Researcher: The target is a YscD cytoplasmic domain-containing protein, with this sequence: MEELVVQVGTRHGRVAEVFRSGGERITFGRGYDNSLILTDPYIAPTQVAVEQRDGEWFVDVLDDTNPTRLNSHEISGAGHAIASGDQLSIGRSRLTLFSSSQPV

The starting nanobody, numbered sequentially along its chain, is: QVQLQESGGGLEQPGGSLRLSCATSGVLSNLVSIGWYRQAPGKQRELVATFNRGGIRLYADFVEGRFTISRDNAKNTVYLQMNGLRPEDTAVYYCHALLLDPSLSRFVDYWGQGTQVTVSS

Structure prediction before any mutation:
């Protein structure tokens, strides 16, 4: 079963959390029903989903009230492919994603 | 395989400093992160600081700016500079590496044997 590791930090590197999941769909947001809960007023209750489709991982932006960036690029909508080492920025959080199906 | 060997632990006074070293050997291809965890008696092992592949340094909240992780690739060594030591920092400190094994599509953890840090009260 493929795994996703998310290293959670801020732009200042102060909060360290390592989230590890074997699930096919993982949601990030400040709401308590997310797979990864990010307590930040600048993050929507459910802001993004990271989902595996046909052996590849994608980010879908579910709420674009505040920006979502994949690496240096603001993104919106669904279907943004990710590779291991990519950085997702939402609110004050910087999330580095690693997929066990993709060598780095 | 990967081998991790810690050194630099010891006994210190409150407010003192120690520098931990983690010598790495073996092939570190597909490295996701490398860093330090600690475990005090009766407590769970907890992240102290880590260095990910993208060069991002992450620190636990209890570090409060007192510790600095660094890496010397020429020496294959990761360091933890510990300043402002407190009695609650007393623990065994473990070097930890997380690698991707692409043949298994799994992450693999490697741990050192640990080095004791004791801060007198």
């Amino acid at each position: 079963m493929e795994e996703l590791v998310v290293q959670v930090g801020t732009r200042h590197g102060r909060v360290a959390e390592v989230f590890r999941s074997g699930g096919e769909r993982i949601t990030f947001g400040r709401g308590y029903d997310n797979s990864l809960i990010l307590t930040d007023p600048y993050i929507a209750p459910t802001q993004v989903a990271v989902e595996q489709r046909d052996g590849e991982w994608f980010v879908d932006v579910l709420d674009d009230t505040n920006p979502t960036r994949l690496n240096s690029h603001e993104i919106s909508g669904a279907g943004h492919a990710i590779a291991s080492g990519d950085q997702l920025s939402i609110g004050r959080s910087r999330l580095t994603l690693f997929s066990s199906s993709q060598p780095v | 395989q990967v081998q991790l060997q810690e050194s630099g632990g010891g006994l210190e006074q409150p407010g003192g400093s120690l520098r931990l070293s983690c010598a790495t050997s073996g092939v570190l291809s597909n490295l996701v992160s490398i860093g330090w965890y600690r475990q005090a008696p009766g407590k769970q092992r907890e992240l102290v600081a880590t260095f990910n592949r993208g060069g991002i340094r992450l620190y636990a909240d209890f570090v409060e700016g007192r510790f600095t992780i660094s890496r010397d690739n020429a020496k294959n060594t990761v360091y933890l500079q510990m300043n402002g030591l407190r009695p609650e920092d007393t623990a065994v400190y473990y070097c930890h590496a997380l690698l991707l094994d692409p043949s298994l599509s799994r992450f693999v953890d490697y741990w050192g044997q640990g080095t004791q840090v004791t801060v007198s009260s």

Modeller: Every structure and binding outcome here is a computed prediction, not a measurement.

Researcher: The first mutant combines L100F, P102F and S105G in CDR3. The binder's L100 rests against target S100 and P103, its P102 has no steady contact, and its S105 makes a backbone hydrogen bond to target S100. Is the set predicted to be affinity-enhancing, affinity-reducing or affinity-neutral?

Modeller: Affinity-reducing, so the starting design remains our reference. No reliable bound arrangement emerges. Added bulk or glycine's flexibility might unsettle the loop, but no single swap can be blamed.

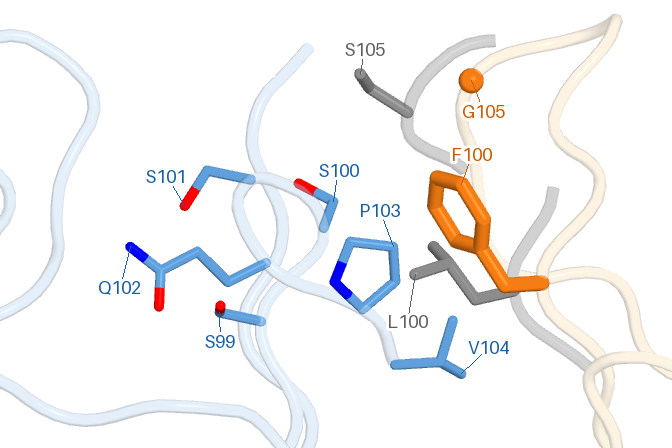
L100F and S105G beside target S99 to V104, with old side chains gray, new ones orange and target residues blue. The close-ups each come from a single predicted structure, whose polar contacts are dashed; a bond that most other predictions lack is treated as absent in the text.

Researcher: The binder's L98, also in CDR3, packs against target V5. Is predicted binding preserved with L98F?

Modeller: No, it's reduced, and we keep leucine. The mutant has no dependable placement on the target. Both side chains are hydrophobic, so a rigid ring may simply fit this spot less well.

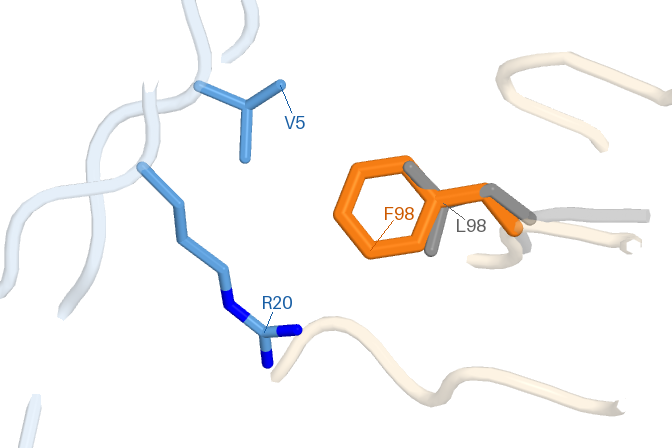
L98F with target V5 and R20.

Researcher: Does L100A alone, trimming the leucine that meets target S100 and P103, reduce predicted binding?

Modeller: No, it increases it, and this mutant becomes the reference. Alanine only grazes target S99, S100, Q102 and V104. Meanwhile binder P102 gains contact with target S101 and Q102, and binder F107 with target L4, though binder N52 loses its hydrogen bond to target T96. The loop may settle differently, but the contacts give no clear explanation.

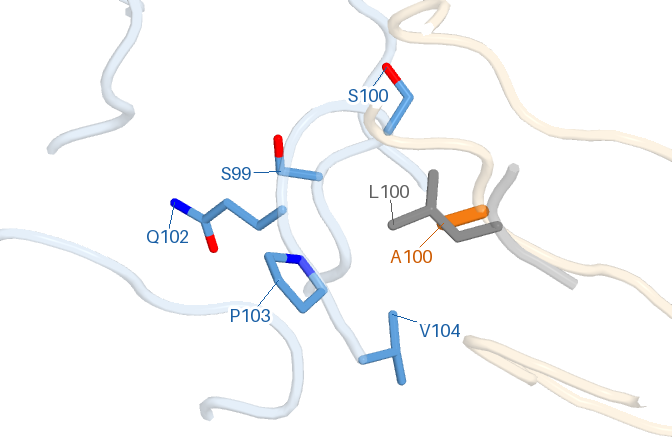
L100A with target S99, S100, Q102, P103 and V104.

Researcher: In CDR3, the binder's D109 forms a salt bridge with target R20. Up, down or flat: what does D109E do to predicted binding?

Modeller: Down, so aspartate stays. Glutamate still makes the salt bridge, so the contacts don't account for the drop. Its extra methylene might give a less comfortable geometry.

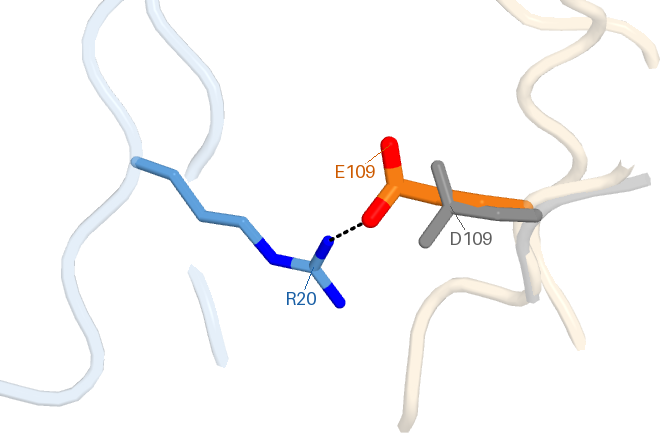
D109E with target R20.

Researcher: The binder's F107, in CDR3, lies against target E3, L4, V5, F98, S99 and S100, and its backbone hydrogen-bonds to E3. How would you categorise F107V's predicted effect?

Modeller: Strongly affinity-reducing, and the reference stands. The complex can't be placed with confidence. The ring touches two stretches of target that are far apart in sequence, and valine is probably too small to span them.

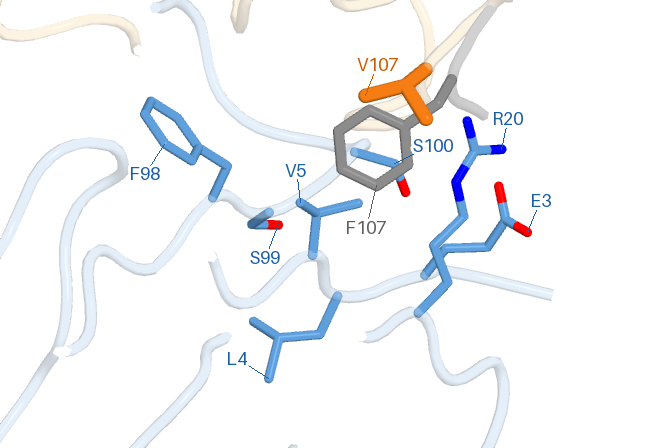
F107V laid onto the earlier design's pose, with target E3 to V5, R20 and F98 to S100.

Researcher: In CDR2, the binder's R53 packs against target F98 and V104 and hydrogen-bonds to the V104 backbone. Is modelled binding preserved with R53N?

Modeller: Preserved and improved, making this the new reference. Asparagine keeps both packing partners but gives up the hydrogen bond. Perhaps a short, neutral side chain is easier to accommodate beside these hydrophobic residues than a long, charged one.

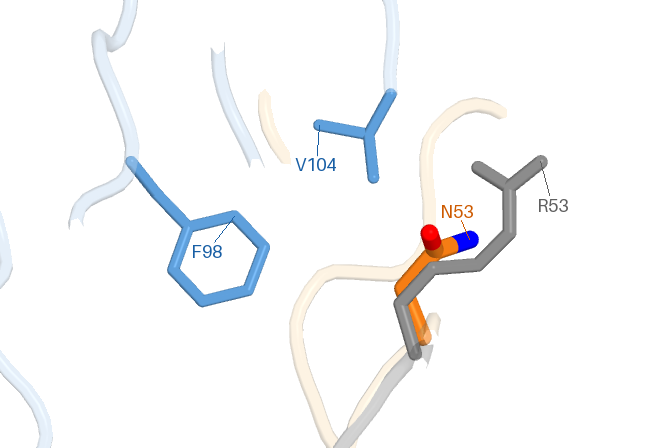
R53N with target F98 and V104.

Researcher: The binder's S105 now touches target E2, besides its backbone hydrogen bond to target S100. Is S105R expected to reduce binding?

Modeller: No, predicted binding holds at about the same level, and the reference keeps serine. Arginine retains the backbone bond, forms a salt bridge with target E2 and reaches target S101. The cost of desolvating charges and restraining a flexible side chain may cancel those gains.

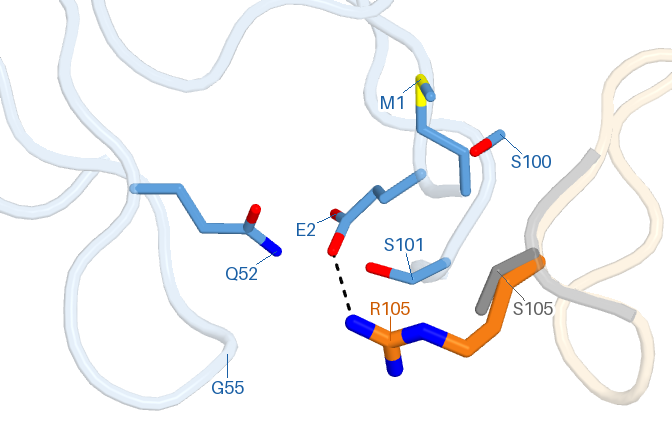
S105R with target residues including E2, S100 and S101.

Researcher: Take N53D, Y59F and F107S together. Binder N53 touches target F98 and V104, Y59 in CDR2 pairs backbone to backbone with target V15 and A16, and F107 covers the patch around target V5 and F98. Is the prediction up, down or flat?

Modeller: Sharply down, and none is kept. No credible docking remains. Losing the F107 ring could be enough, judging by F107V, so this says little about the other swaps.

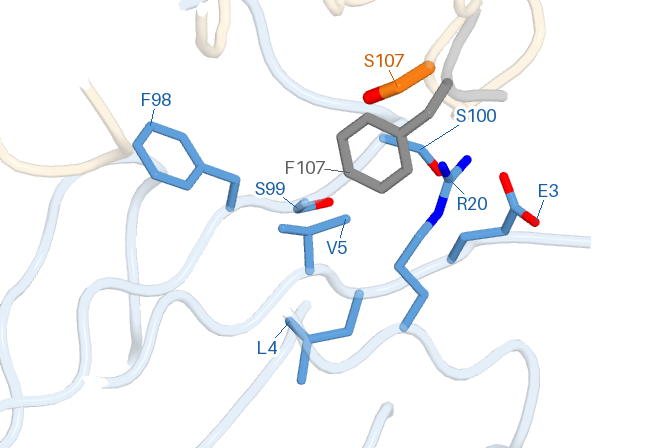
F107S laid onto the earlier design's pose, with target E3 to V5, R20 and F98 to S100.

Researcher: What about L31I, N52F and F107E? Binder L31 in CDR1 just brushes target V104, N52 in CDR2 hydrogen-bonds to target Q7, and F107 occupies that same patch. Enhancing, reducing or neutral for predicted affinity?

Modeller: Heavily reducing, so the reference is unchanged. The binding mode is uncertain. Glutamate would bring a negative charge against hydrophobic residues and near target E3, while phenylalanine at binder position 52 lacks asparagine's hydrogen-bonding amide. Either could hurt, but their effects can't be separated.

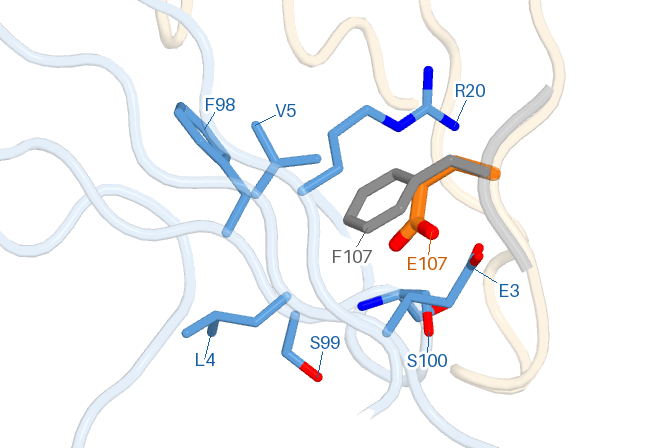
F107E laid onto the earlier design's pose, with target E3 to V5, R20 and F98 to S100.

Researcher: In CDR1, the binder's N30 sits against target P103 and V104 and hydrogen-bonds to the V104 backbone. Does predicted binding survive N30L?

Modeller: No, it's greatly reduced, and asparagine stays. Leucine touches only target P103. Binder N52 gains target F98 and binder R106 gains target E3 and S100, while binder P102 loses target Q102. Leucine's side chain can't hydrogen-bond, which probably loosens this hold on the target's tail.

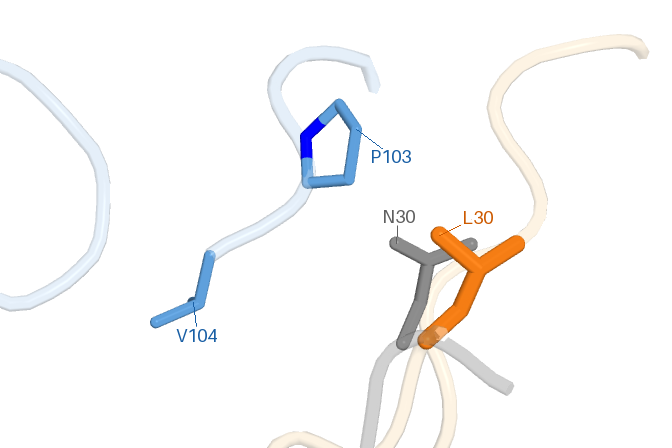
N30L with target P103 and V104.

Researcher: Does D109N, replacing the acid that pairs with target R20, reduce modelled binding?

Modeller: Yes, severely, so we keep D109. No trustworthy complex is found. Asparagine is nearly the same size but uncharged, which suggests that the charge matters.

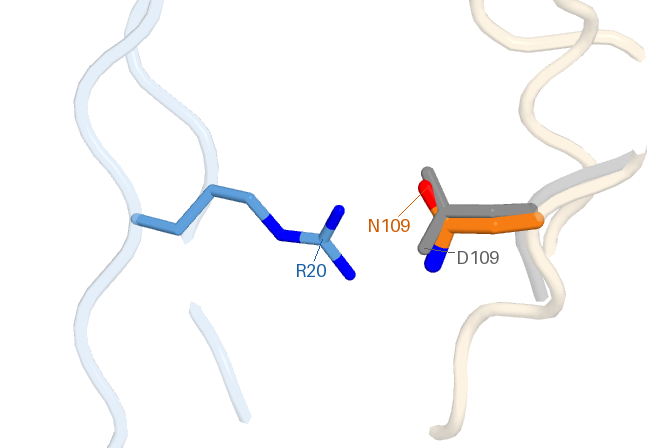
D109N laid onto the earlier design's pose, with target R20.

Researcher: N30Y puts a tyrosine where the binder's asparagine meets target P103 and bonds to the V104 backbone. Up, down or flat in the prediction?

Modeller: Down, and the reference stands. Tyrosine keeps target P103 but loses V104. Binder A100 gains packing on target S100, and binder P102 loses target Q102. Like leucine, tyrosine fails to reproduce the hydrogen bond, so a short amide seems to suit this reference better.

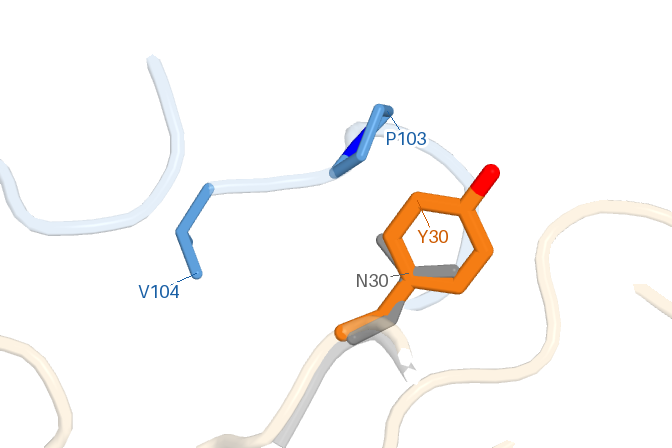
N30Y with target P103 and V104.

Researcher: Consider S33I, A100L and S105R. Binder S33 in CDR1 hydrogen-bonds to target Q7, A100 skims the target's tail, and S105 contacts target E2 and S100. Which category of predicted affinity applies?

Modeller: Affinity-enhancing, and all three enter the reference. Binder I33 packs against target Q7 and V18, while binder T50 picks up a hydrogen bond to Q7. The restored L100 meets target S100 and V104. R105 makes the salt bridge with target E2, touches S101 and keeps its backbone bond.

Elsewhere, binder V32 gains target V104 and framework L47 gains target E17. Binder N53 loses V104, and N30 loses both P103 and its hydrogen bond, so that bond isn't always needed. Isoleucine's added hydrophobic contact is a plausible contributor, since S105R alone was neutral and alanine earlier beat leucine. But S33I isn't isolated, and the swaps may depend on one another.

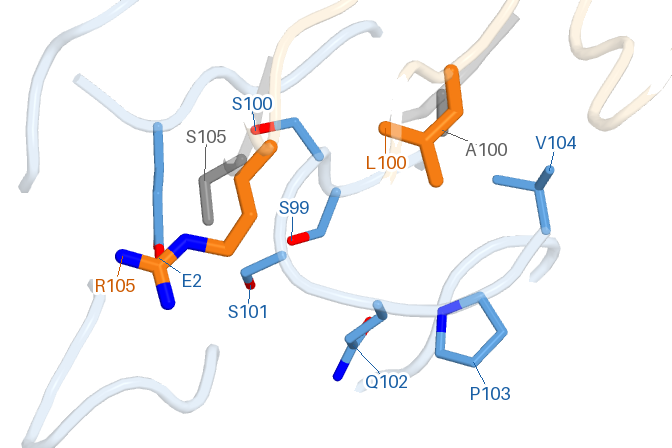
S105R and A100L with target E2 and S99 to V104.

Researcher: In this reference, binder F107 packs against target E3, V5 and F98 to S100, with backbone hydrogen bonds to E3 and R20. Is predicted binding preserved with F107P?

Modeller: No, it's far weaker, and the swap is dropped. There is no convincing bound structure. Proline lacks both the aromatic ring and a backbone NH, so packing and hydrogen bonding could both suffer.

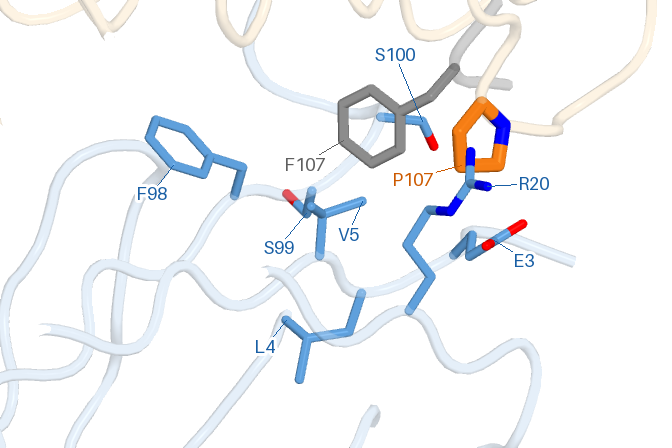
F107P with target E3 to V5, R20 and F98 to S100.

Researcher: Does F107L, putting leucine on the patch around target V5 and F98, reduce predicted binding?

Modeller: Yes, greatly, and phenylalanine stays. The mutant can't be positioned reliably. Leucine is hydrophobic and keeps the backbone NH, so the site seems to need the ring's size and flat shape.

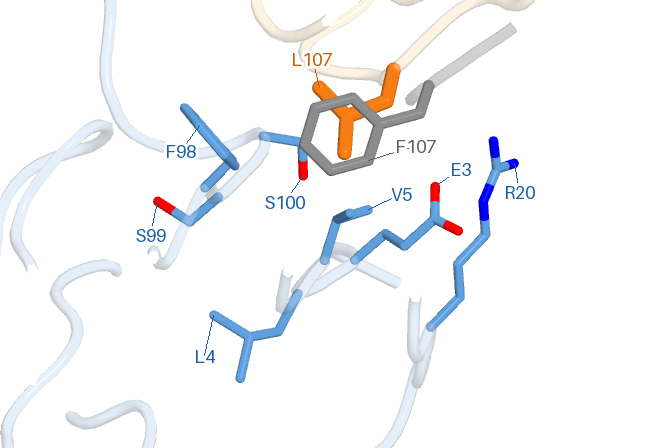
F107L with target E3 to V5, R20 and F98 to S100.

Researcher: And D109W, at the binder's salt bridge to target R20: up, down or flat for expected binding?

Modeller: Far down, leaving the reference as it is. No well-defined complex appears. Tryptophan can stack against arginine, but here it apparently can't replace a compact negative charge.

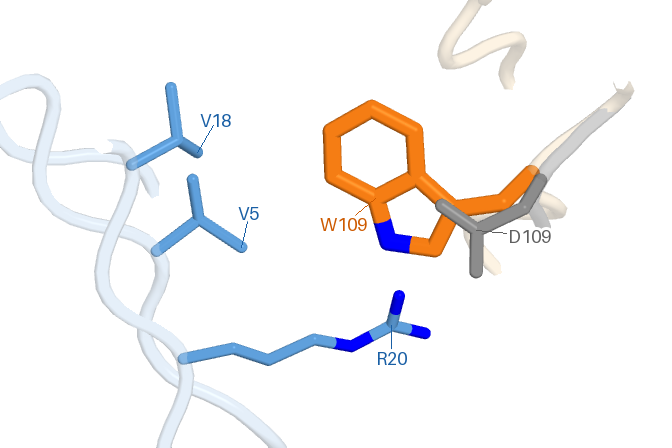
D109W laid onto the earlier design's pose, with target V5, V18 and R20.

Researcher: Which design is best overall?

Modeller: The one carrying S33I, R53N and S105R, with position 100 back at leucine. Its predicted binding is far better than the starting design's, though the modelled interface is only moderately confident.

Its sequence is: QVQLQESGGGLEQPGGSLRLSCATSGVLSNLVIIGWYRQAPGKQRELVATFNNGGIRLYADFVEGRFTISRDNAKNTVYLQMNGLRPEDTAVYYCHALLLDPSLRRFVDYWGQGTQVTVSS

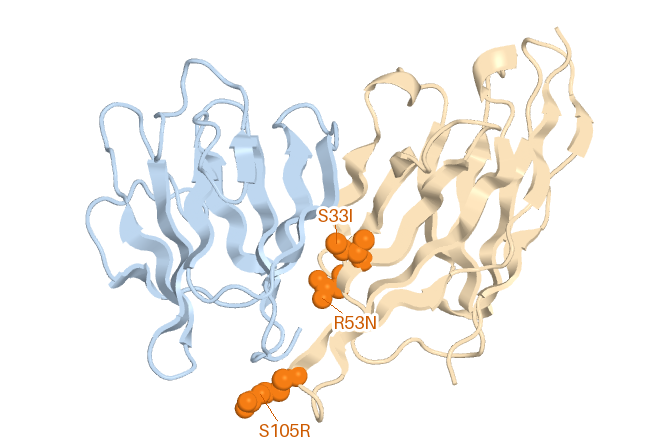
The whole final complex, with the target pale blue, the binder pale orange and side chains that differ from the start as orange spheres.

Researcher: What does this target want from a binder?

Modeller: Above all, the predictions favor phenylalanine at binder position 107, against target V5, F98 and their neighbours, and aspartate at 109, paired with target R20. They also prefer leucine to phenylalanine at binder 98, and asparagine to arginine at 53.

Around that core, the best model has binder I33 against target V18, T50 and N52 hydrogen-bonding to target Q7, and the Y59 backbone pairing with target G13 and V15. Salt bridges join binder D61 to target R14 and binder R105 to target E2. None of these is shown to help on its own. Binder position 100 can take alanine or leucine, apparently depending on the other swaps.

The predictions argue against shrinking F107, even to another hydrophobic residue, and against lengthening or neutralising D109. They also disfavor leucine or tyrosine at binder 30, at least where its asparagine bonds to the target's tail.